# Side-chain changes in a minibinder against ApaG

The target is the Co2+/Mg2+ efflux protein ApaG from Flavobacteriales.

Target sequence: MESAITSGVKVTVNTRYMQEQSEPGKGAFLFAYDVFITNNNLYPVQLLSRHWIIYDSLFPKREIRGEGVVGEKPIIEPGETFRYQSFCDLHSSIGWMQGEYLFRVDGNQQLLEVTIPKFELMLPEQMN

Starting minibinder: QDEIEEQVEEVLDDLFDSLGFDPDNPPQSKSGNAMRKEIAPRLLEAARKQKLSEEQLKELAKRVLREIADDFI

All structures here are computed, so every effect on binding is a prediction rather than a measurement.

## Lys62 to Phe

Changing Lys62 to Phe, in the binder's third helix, gives a variant that ranks worse than the starting design, which remains the incumbent. The lysine lies against the target's Gln21 and forms a hydrogen bond with the backbone of Glu20. With phenylalanine, the model finds no convincing placement for the binder, so there are no new contacts to inspect. A rigid aromatic ring may be awkward beside this polar stretch of target helix.

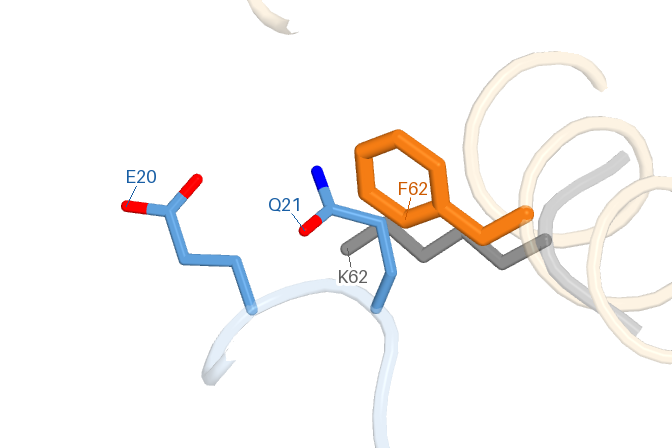
Binder Lys62 to Phe near target Glu20 and Gln21, with the old side chain in gray, the new one in orange and target residues in blue. Only one of the repeated predictions is pictured each time, with dashes for its possible hydrogen bonds; the text follows the consensus of the predictions, so the two can differ.

## Arg66 to Gln

One turn along the same helix, Arg66 to Gln also ranks worse. The arginine forms a salt bridge with the target's Glu23, donates a hydrogen bond to the backbone of Gln21 and rests on Leu30. The variant cannot be docked reliably. Glutamine can still form hydrogen bonds, but it is shorter and neutral, so the site probably needs arginine's reach, its charge or both.

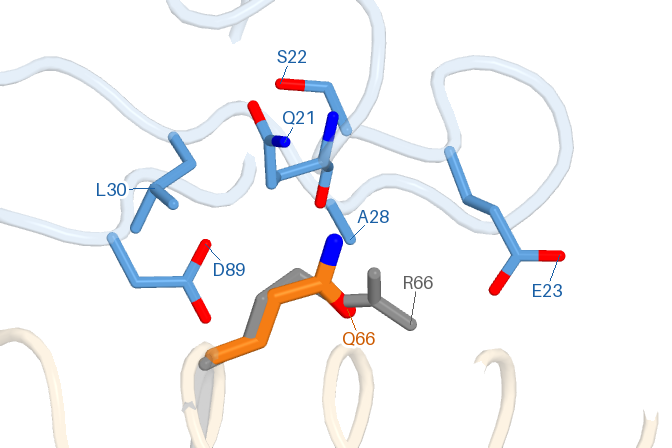
Binder Arg66 to Gln, overlaid on the earlier pose, with target Gln21, Ser22, Glu23, Ala28, Leu30 and Asp89.

## Leu15 to Thr and Ala69 to Arg

This variant combines Leu15 to Thr in the first helix with Ala69 to Arg in the third, and it ranks worse. In the incumbent, Leu15 only grazes the target's Gln21, while Ala69 sits against the target's Phe87. No dependable complex emerges for the variant. Arginine could crowd a space that suits a methyl group, and threonine is less favorable in a helix than leucine, but the two effects cannot be separated.

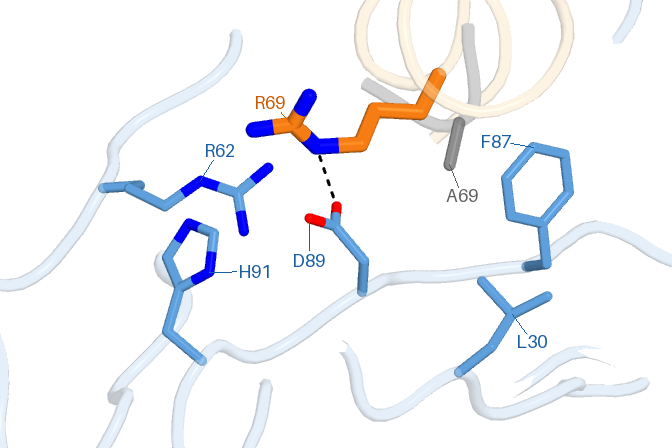
Binder Ala69 to Arg among target Leu30, Arg62, Phe87, Asp89 and His91.

## Gln28 to Asp

With Gln28 changed to Asp in the second helix, the design ranks better. Glutamine hardly reaches the target's Arg83, whereas aspartate forms a salt bridge with it. That charge pairing is the likeliest source of the gain.

Neighboring contacts shift too. The binder's Pro27 now meets the target's Phe82, and its Lys30 gives up a salt bridge with Glu72 while settling against Gly71 and hydrogen bonding to that backbone. Binder Ser31 loses its hydrogen bond to the backbone of target Gln85, and binder Met35 leaves target Ser86. The variant becomes the incumbent, so Asp28 carries forward.

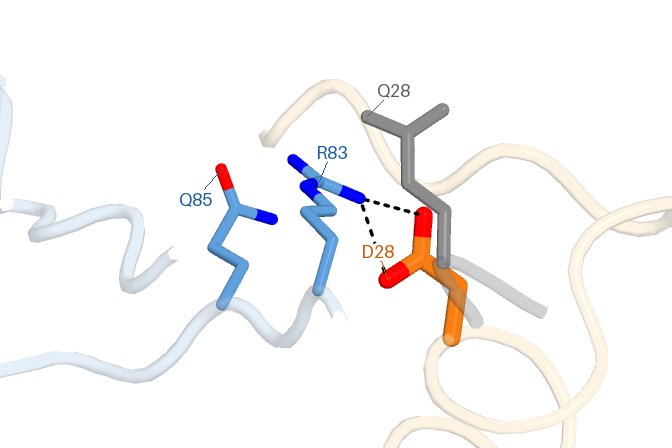
Binder Gln28 to Asp beside target Arg83 and Gln85.

## Ser31 to Asp

Ser31 to Asp, also in the second helix, ranks worse. Serine rests against the target's Val70; aspartate loses that contact and only brushes the target's Glu72. The binder's Pro27 also parts from Phe82, and its Lys30 from Gly71. A carboxylate is costly to strip of water and finds a poor partner in either a valine or another acid, which may explain why this part of the helix loses contact.

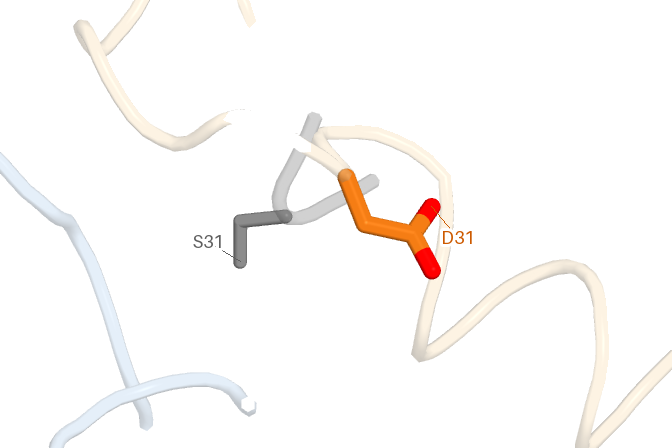
Binder Ser31 to Asp, with the old binder overlaid on the new pose and no target residue near enough to draw.

## Leu15 to Lys

A variant carrying only Leu15 to Lys ranks far worse. The leucine makes just a glancing contact with the target's Gln21, yet with lysine the binder has no trustworthy placement. So faint a contact does not explain the drop. Leu15 may help hold the binder's own helices together, a job that a charged side chain would do poorly.

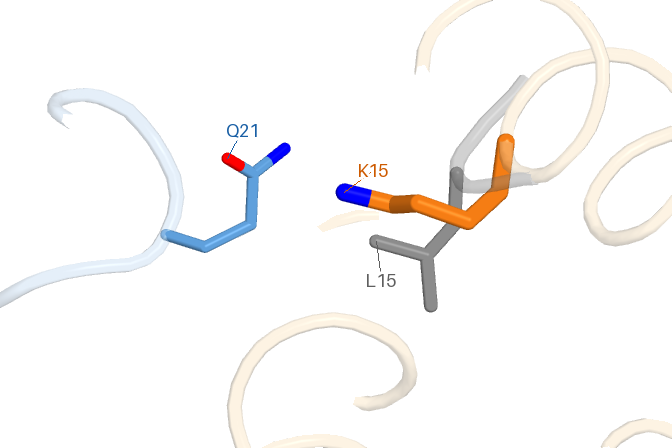
Binder Leu15 to Lys near target Gln21.

## Leu19 to Tyr

Further along the first helix, changing Leu19 to Tyr ranks far worse. Leucine nestles against the target's Gln21 and Phe87, and its backbone hydrogen bonds with Arg16 and Gln85. The model cannot settle on a complex for the variant. Tyrosine has the same backbone groups, so the trouble presumably lies in side-chain fit: its long, flat ring may not go where leucine does without displacing that backbone.

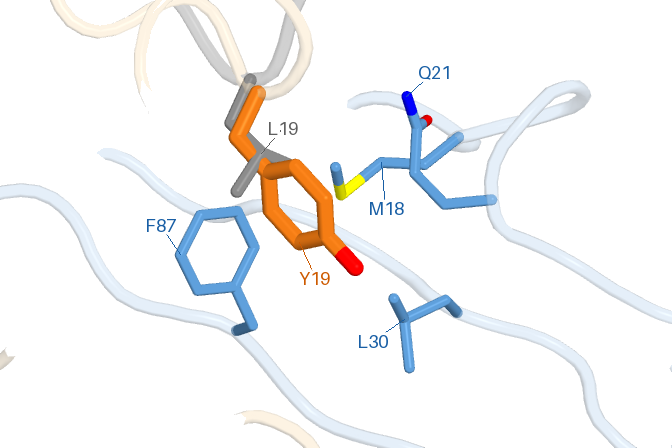
Binder Leu19 to Tyr among target Met18, Gln21, Leu30 and Phe87.

## Lys62 to Thr

Lys62 to Thr ranks about the same as the incumbent, and lysine stays. Threonine keeps the contact with the target's Gln21 but loses both the packing against Glu20 and the hydrogen bond to its backbone. Those interactions, and the positive charge, therefore seem dispensable. This suggests that phenylalanine's problem at this position is its bulk or hydrophobicity, more than a missing hydrogen bond.

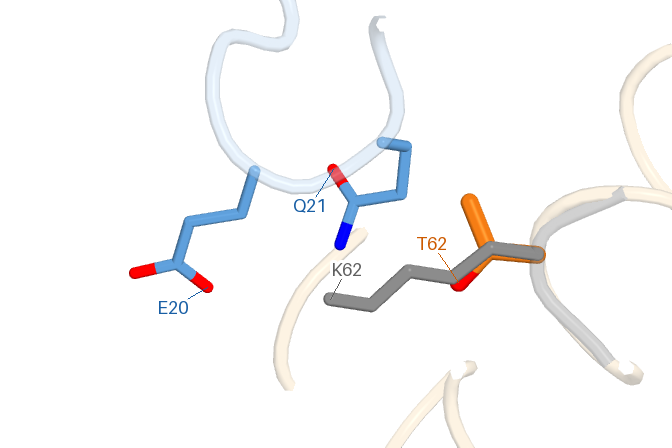
Binder Lys62 to Thr beside target Glu20 and Gln21.

## Phe72 to Leu

At the end of the third helix, Phe72 to Leu gives a design that ranks far worse. Both residues make the same backbone hydrogen bond to the target's Ser86. The losses lie elsewhere: binder Lys30 no longer lies against target Gly71, and binder Ala69 separates from target Asp89. These small shifts hardly account for the size of the effect. Perhaps the ring braces the binder in a way that the smaller leucine cannot.

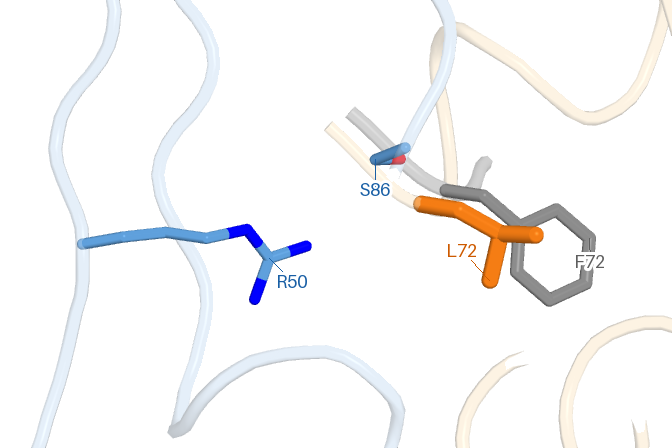
Binder Phe72 to Leu near target Arg50 and Ser86.

## Ile73 to Tyr

Changing Ile73 to Tyr, at the binder's C-terminus, ranks far worse too. Isoleucine tucks into a hydrophobic patch formed by the target's Trp52, Ile54, Ile64 and Cys88, while its backbone hydrogen bonds with Arg50. With tyrosine, the binder's position becomes uncertain. The patch appears to suit a compact aliphatic group, and a larger ring probably cannot sit in it.

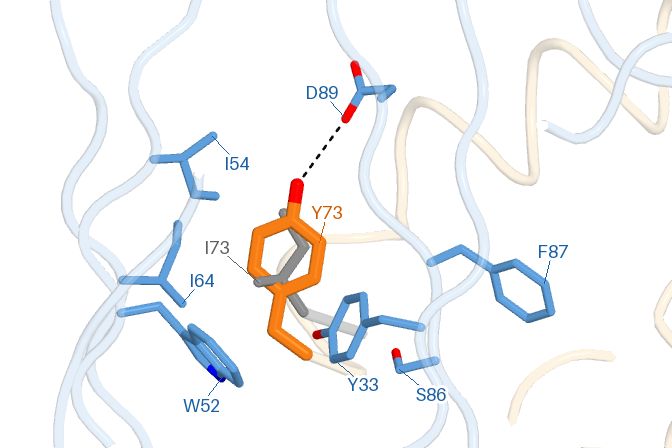
Binder Ile73 to Tyr with target Tyr33, Trp52, Ile54, Ile64, Ser86, Phe87 and Asp89.

## Leu19 to Thr and Ile73 to Trp

Together, Leu19 to Thr and Ile73 to Trp rank far worse. The changes affect both the leucine against the target's Gln21 and Phe87 and the isoleucine in the patch around Trp52, and no credible complex results. Threonine offers less nonpolar surface than leucine, and tryptophan is even bulkier than tyrosine. Either could be responsible, although the result fits the idea that both sites are particular about shape.

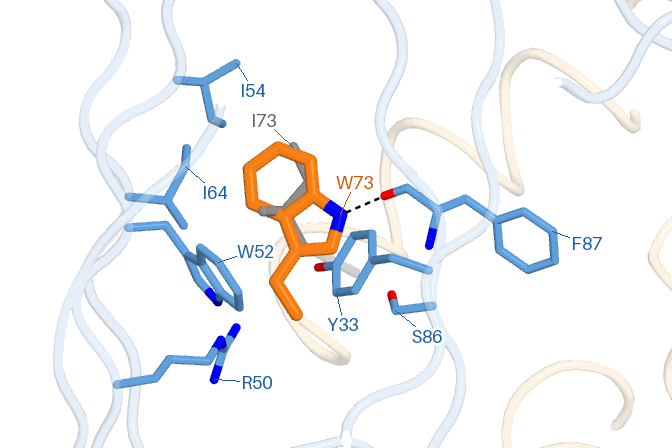
Binder Ile73 to Trp with target Tyr33, Arg50, Trp52, Ile54, Ile64, Ser86 and Phe87.

## Asp70 to Arg

Reversing a charge in the third helix, Asp70 to Arg, ranks far better. Aspartate forms a salt bridge with the target's Arg62 but lies close to the like charge of Asp89. Arginine swaps these relationships, pairing with Asp89 while sitting near Arg62. The binder's Leu65 also gains contact with target Gln21, and its Ala69 loses contact with Asp89.

Each arrangement mixes attraction with repulsion, so the charges alone do not explain the large gain. The long, flexible arginine may reach its partner with better geometry while keeping the repulsion modest. Arg70 joins Asp28 in the new incumbent.

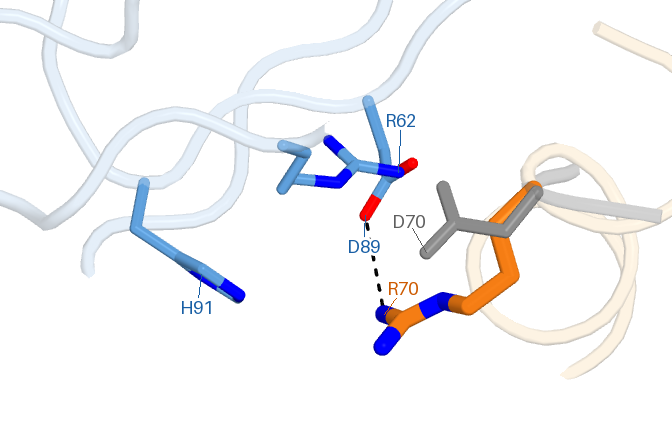
Binder Asp70 to Arg among target Arg62, Asp89 and His91.

## Ser18 to Asp and Lys30 to Arg

Ser18 to Asp in the first helix, paired with Lys30 to Arg in the second, ranks far worse. Serine's hydrogen bond to the target's Gln21 disappears, and aspartate makes only marginal contact there. Lysine touches the target's Gly71 and Glu72, whereas arginine leaves Gly71, spreads across Val70, Glu72 and Phe82, and forms a salt bridge with Glu72. It also hydrogen bonds to the backbone of target Arg83, which the binder's Asn25 ceases to do.

Arginine's richer set of contacts does not bring a better prediction. The cost could come from losing the serine, from the rearrangement around arginine, or from both.

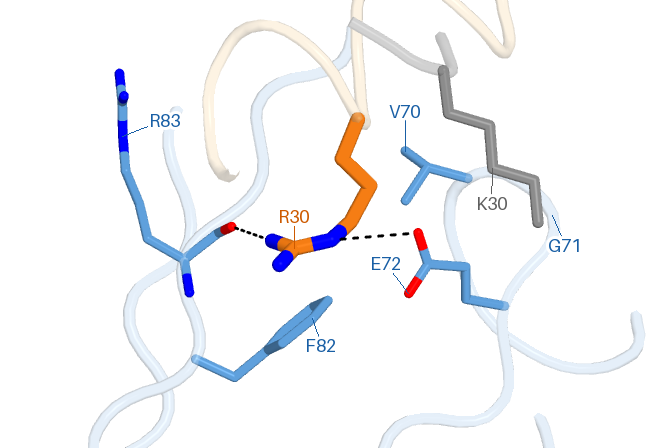
Binder Lys30 to Arg with target Val70, Gly71, Glu72, Phe82 and Arg83.

## Pro27 to Ala and Ser31 to Leu

The variant with Pro27 to Ala and Ser31 to Leu, both in the second helix, ranks better. Proline lies against the target's Phe82, and alanine lies against Tyr84 instead. Leucine keeps serine's contact with target Val70 and extends to Ser86 and Phe87. The binder's Leu19 loses its backbone hydrogen bond to target Gln85.

Covering more nonpolar surface at position 31 is a plausible benefit, and it agrees with aspartate's poor showing there. Alanine may also let the helix settle differently, so neither change can take the credit alone. Both pass into the new incumbent.

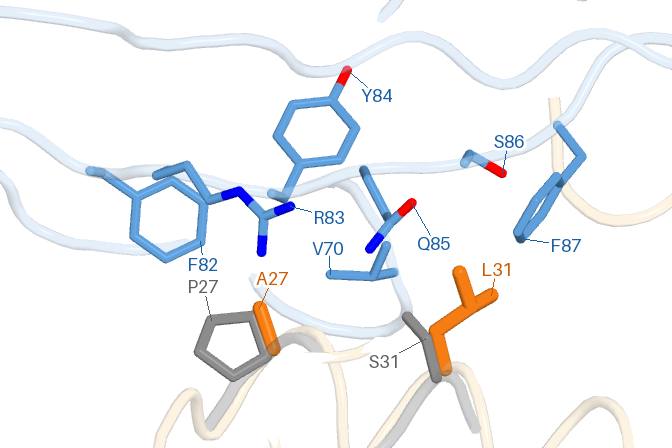
Binder Pro27 to Ala and Ser31 to Leu with target Val70 and the stretch from Phe82 to Phe87.

## Ala27 to Lys

When Ala27 is changed to Lys, the design ranks far worse. Alanine's contact with the target's Tyr84 gives way to contacts with Phe82 and Glu72, including a salt bridge to the latter. Meanwhile, binder Asn25 loses its hydrogen bond to the backbone of target Arg83, and binder Leu31 comes off target Val70. Alanine and proline are both compact; the long lysine seems to gain its charge pair at the expense of its neighbors' fit.

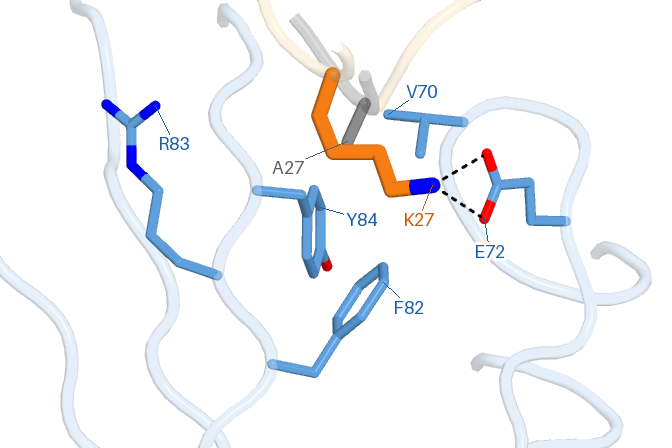
Binder Ala27 to Lys with target Val70, Glu72, Phe82, Arg83 and Tyr84.

## Leu15 to Ala and Arg70 to Met

Combining Leu15 to Ala with Arg70 to Met ranks worse. Alanine, like leucine, scarcely meets the target's Gln21. Methionine only skims the target's Arg62, Ile64 and Asp89, so the salt bridge disappears along with the nearby repulsion. The binder's Leu65 also loses contact with Gln21. Losing the Asp89 pairing is a reasonable explanation, but shrinking Leu15 could weaken the binder's internal packing as well.

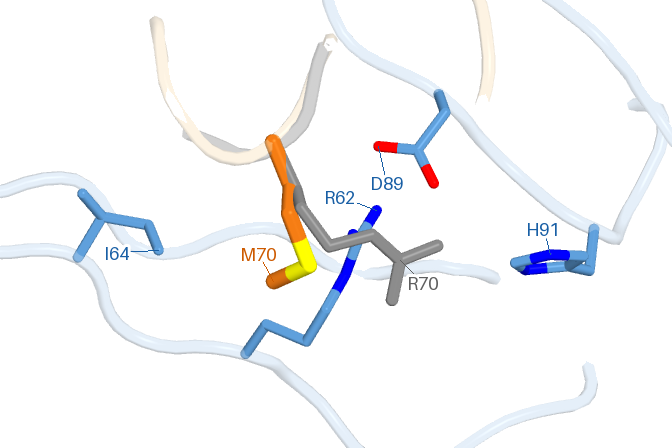
Binder Arg70 to Met with target Arg62, Ile64, Asp89 and His91.

## Lys30 to Arg

On its own, Lys30 to Arg ranks about level with the incumbent, which keeps its lysine. Arginine stays against the target's Gly71 but lacks lysine's hydrogen bond to that backbone and its contact with Glu72, so neither appears essential. This casts suspicion on Ser18 to Asp in the earlier pair. It does not settle the matter, because positions 27 and 31 have since changed and arginine now makes different contacts.

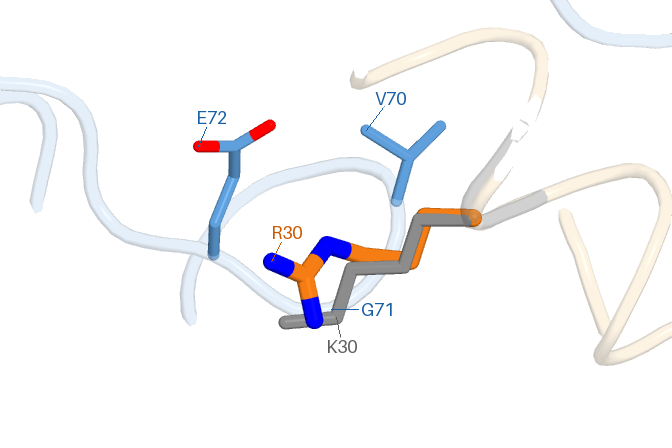
Binder Lys30 to Arg beside target Val70, Gly71 and Glu72.

## The resulting design

The best design carries Pro27 to Ala, Gln28 to Asp, Ser31 to Leu and Asp70 to Arg. It ranks far better than the starting design, and its interface is predicted with confidence.

Final minibinder: QDEIEEQVEEVLDDLFDSLGFDPDNPADSKLGNAMRKEIAPRLLEAARKQKLSEEQLKELAKRVLREIARDFI

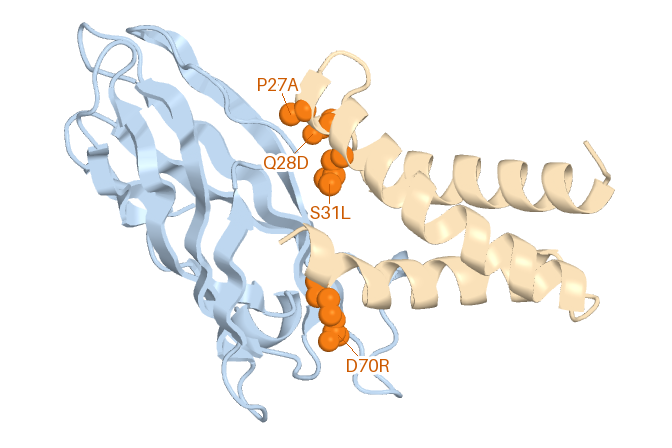
The whole final complex, with the target in pale blue, the binder in pale orange and side chains that differ from the start as orange spheres.

## What ApaG wants from a binder

The predictions favor close-fitting aliphatic side chains on the target's nonpolar surfaces. Binder Ile73 suits the patch of Trp52, Ile54, Ile64 and Cys88, and binder Leu19 suits the surface of Gln21 and Phe87. Aromatic replacements fare badly at both. In the second helix, a small residue at 27 together with leucine at 31 is preferred, the leucine covering target Val70, Ser86 and Phe87. Lysine at 27 and aspartate at 31 are disfavored.

Among charged contacts, the models favor an acid at binder position 28 facing target Arg83, arginine at 66 reaching Glu23, and arginine at 70 pairing with Asp89. Salt bridges to the target's Glu72 show no such benefit, as they appear in variants that lose other contacts and rank lower.

The predictions also favor keeping the binder's Leu15 and Phe72, possibly for its own fold, and more tentatively Ser18 and Ala69, which are changed only in pairs. There is more freedom at position 30, which takes lysine or arginine, and at 62, which takes lysine or threonine but where phenylalanine is best avoided.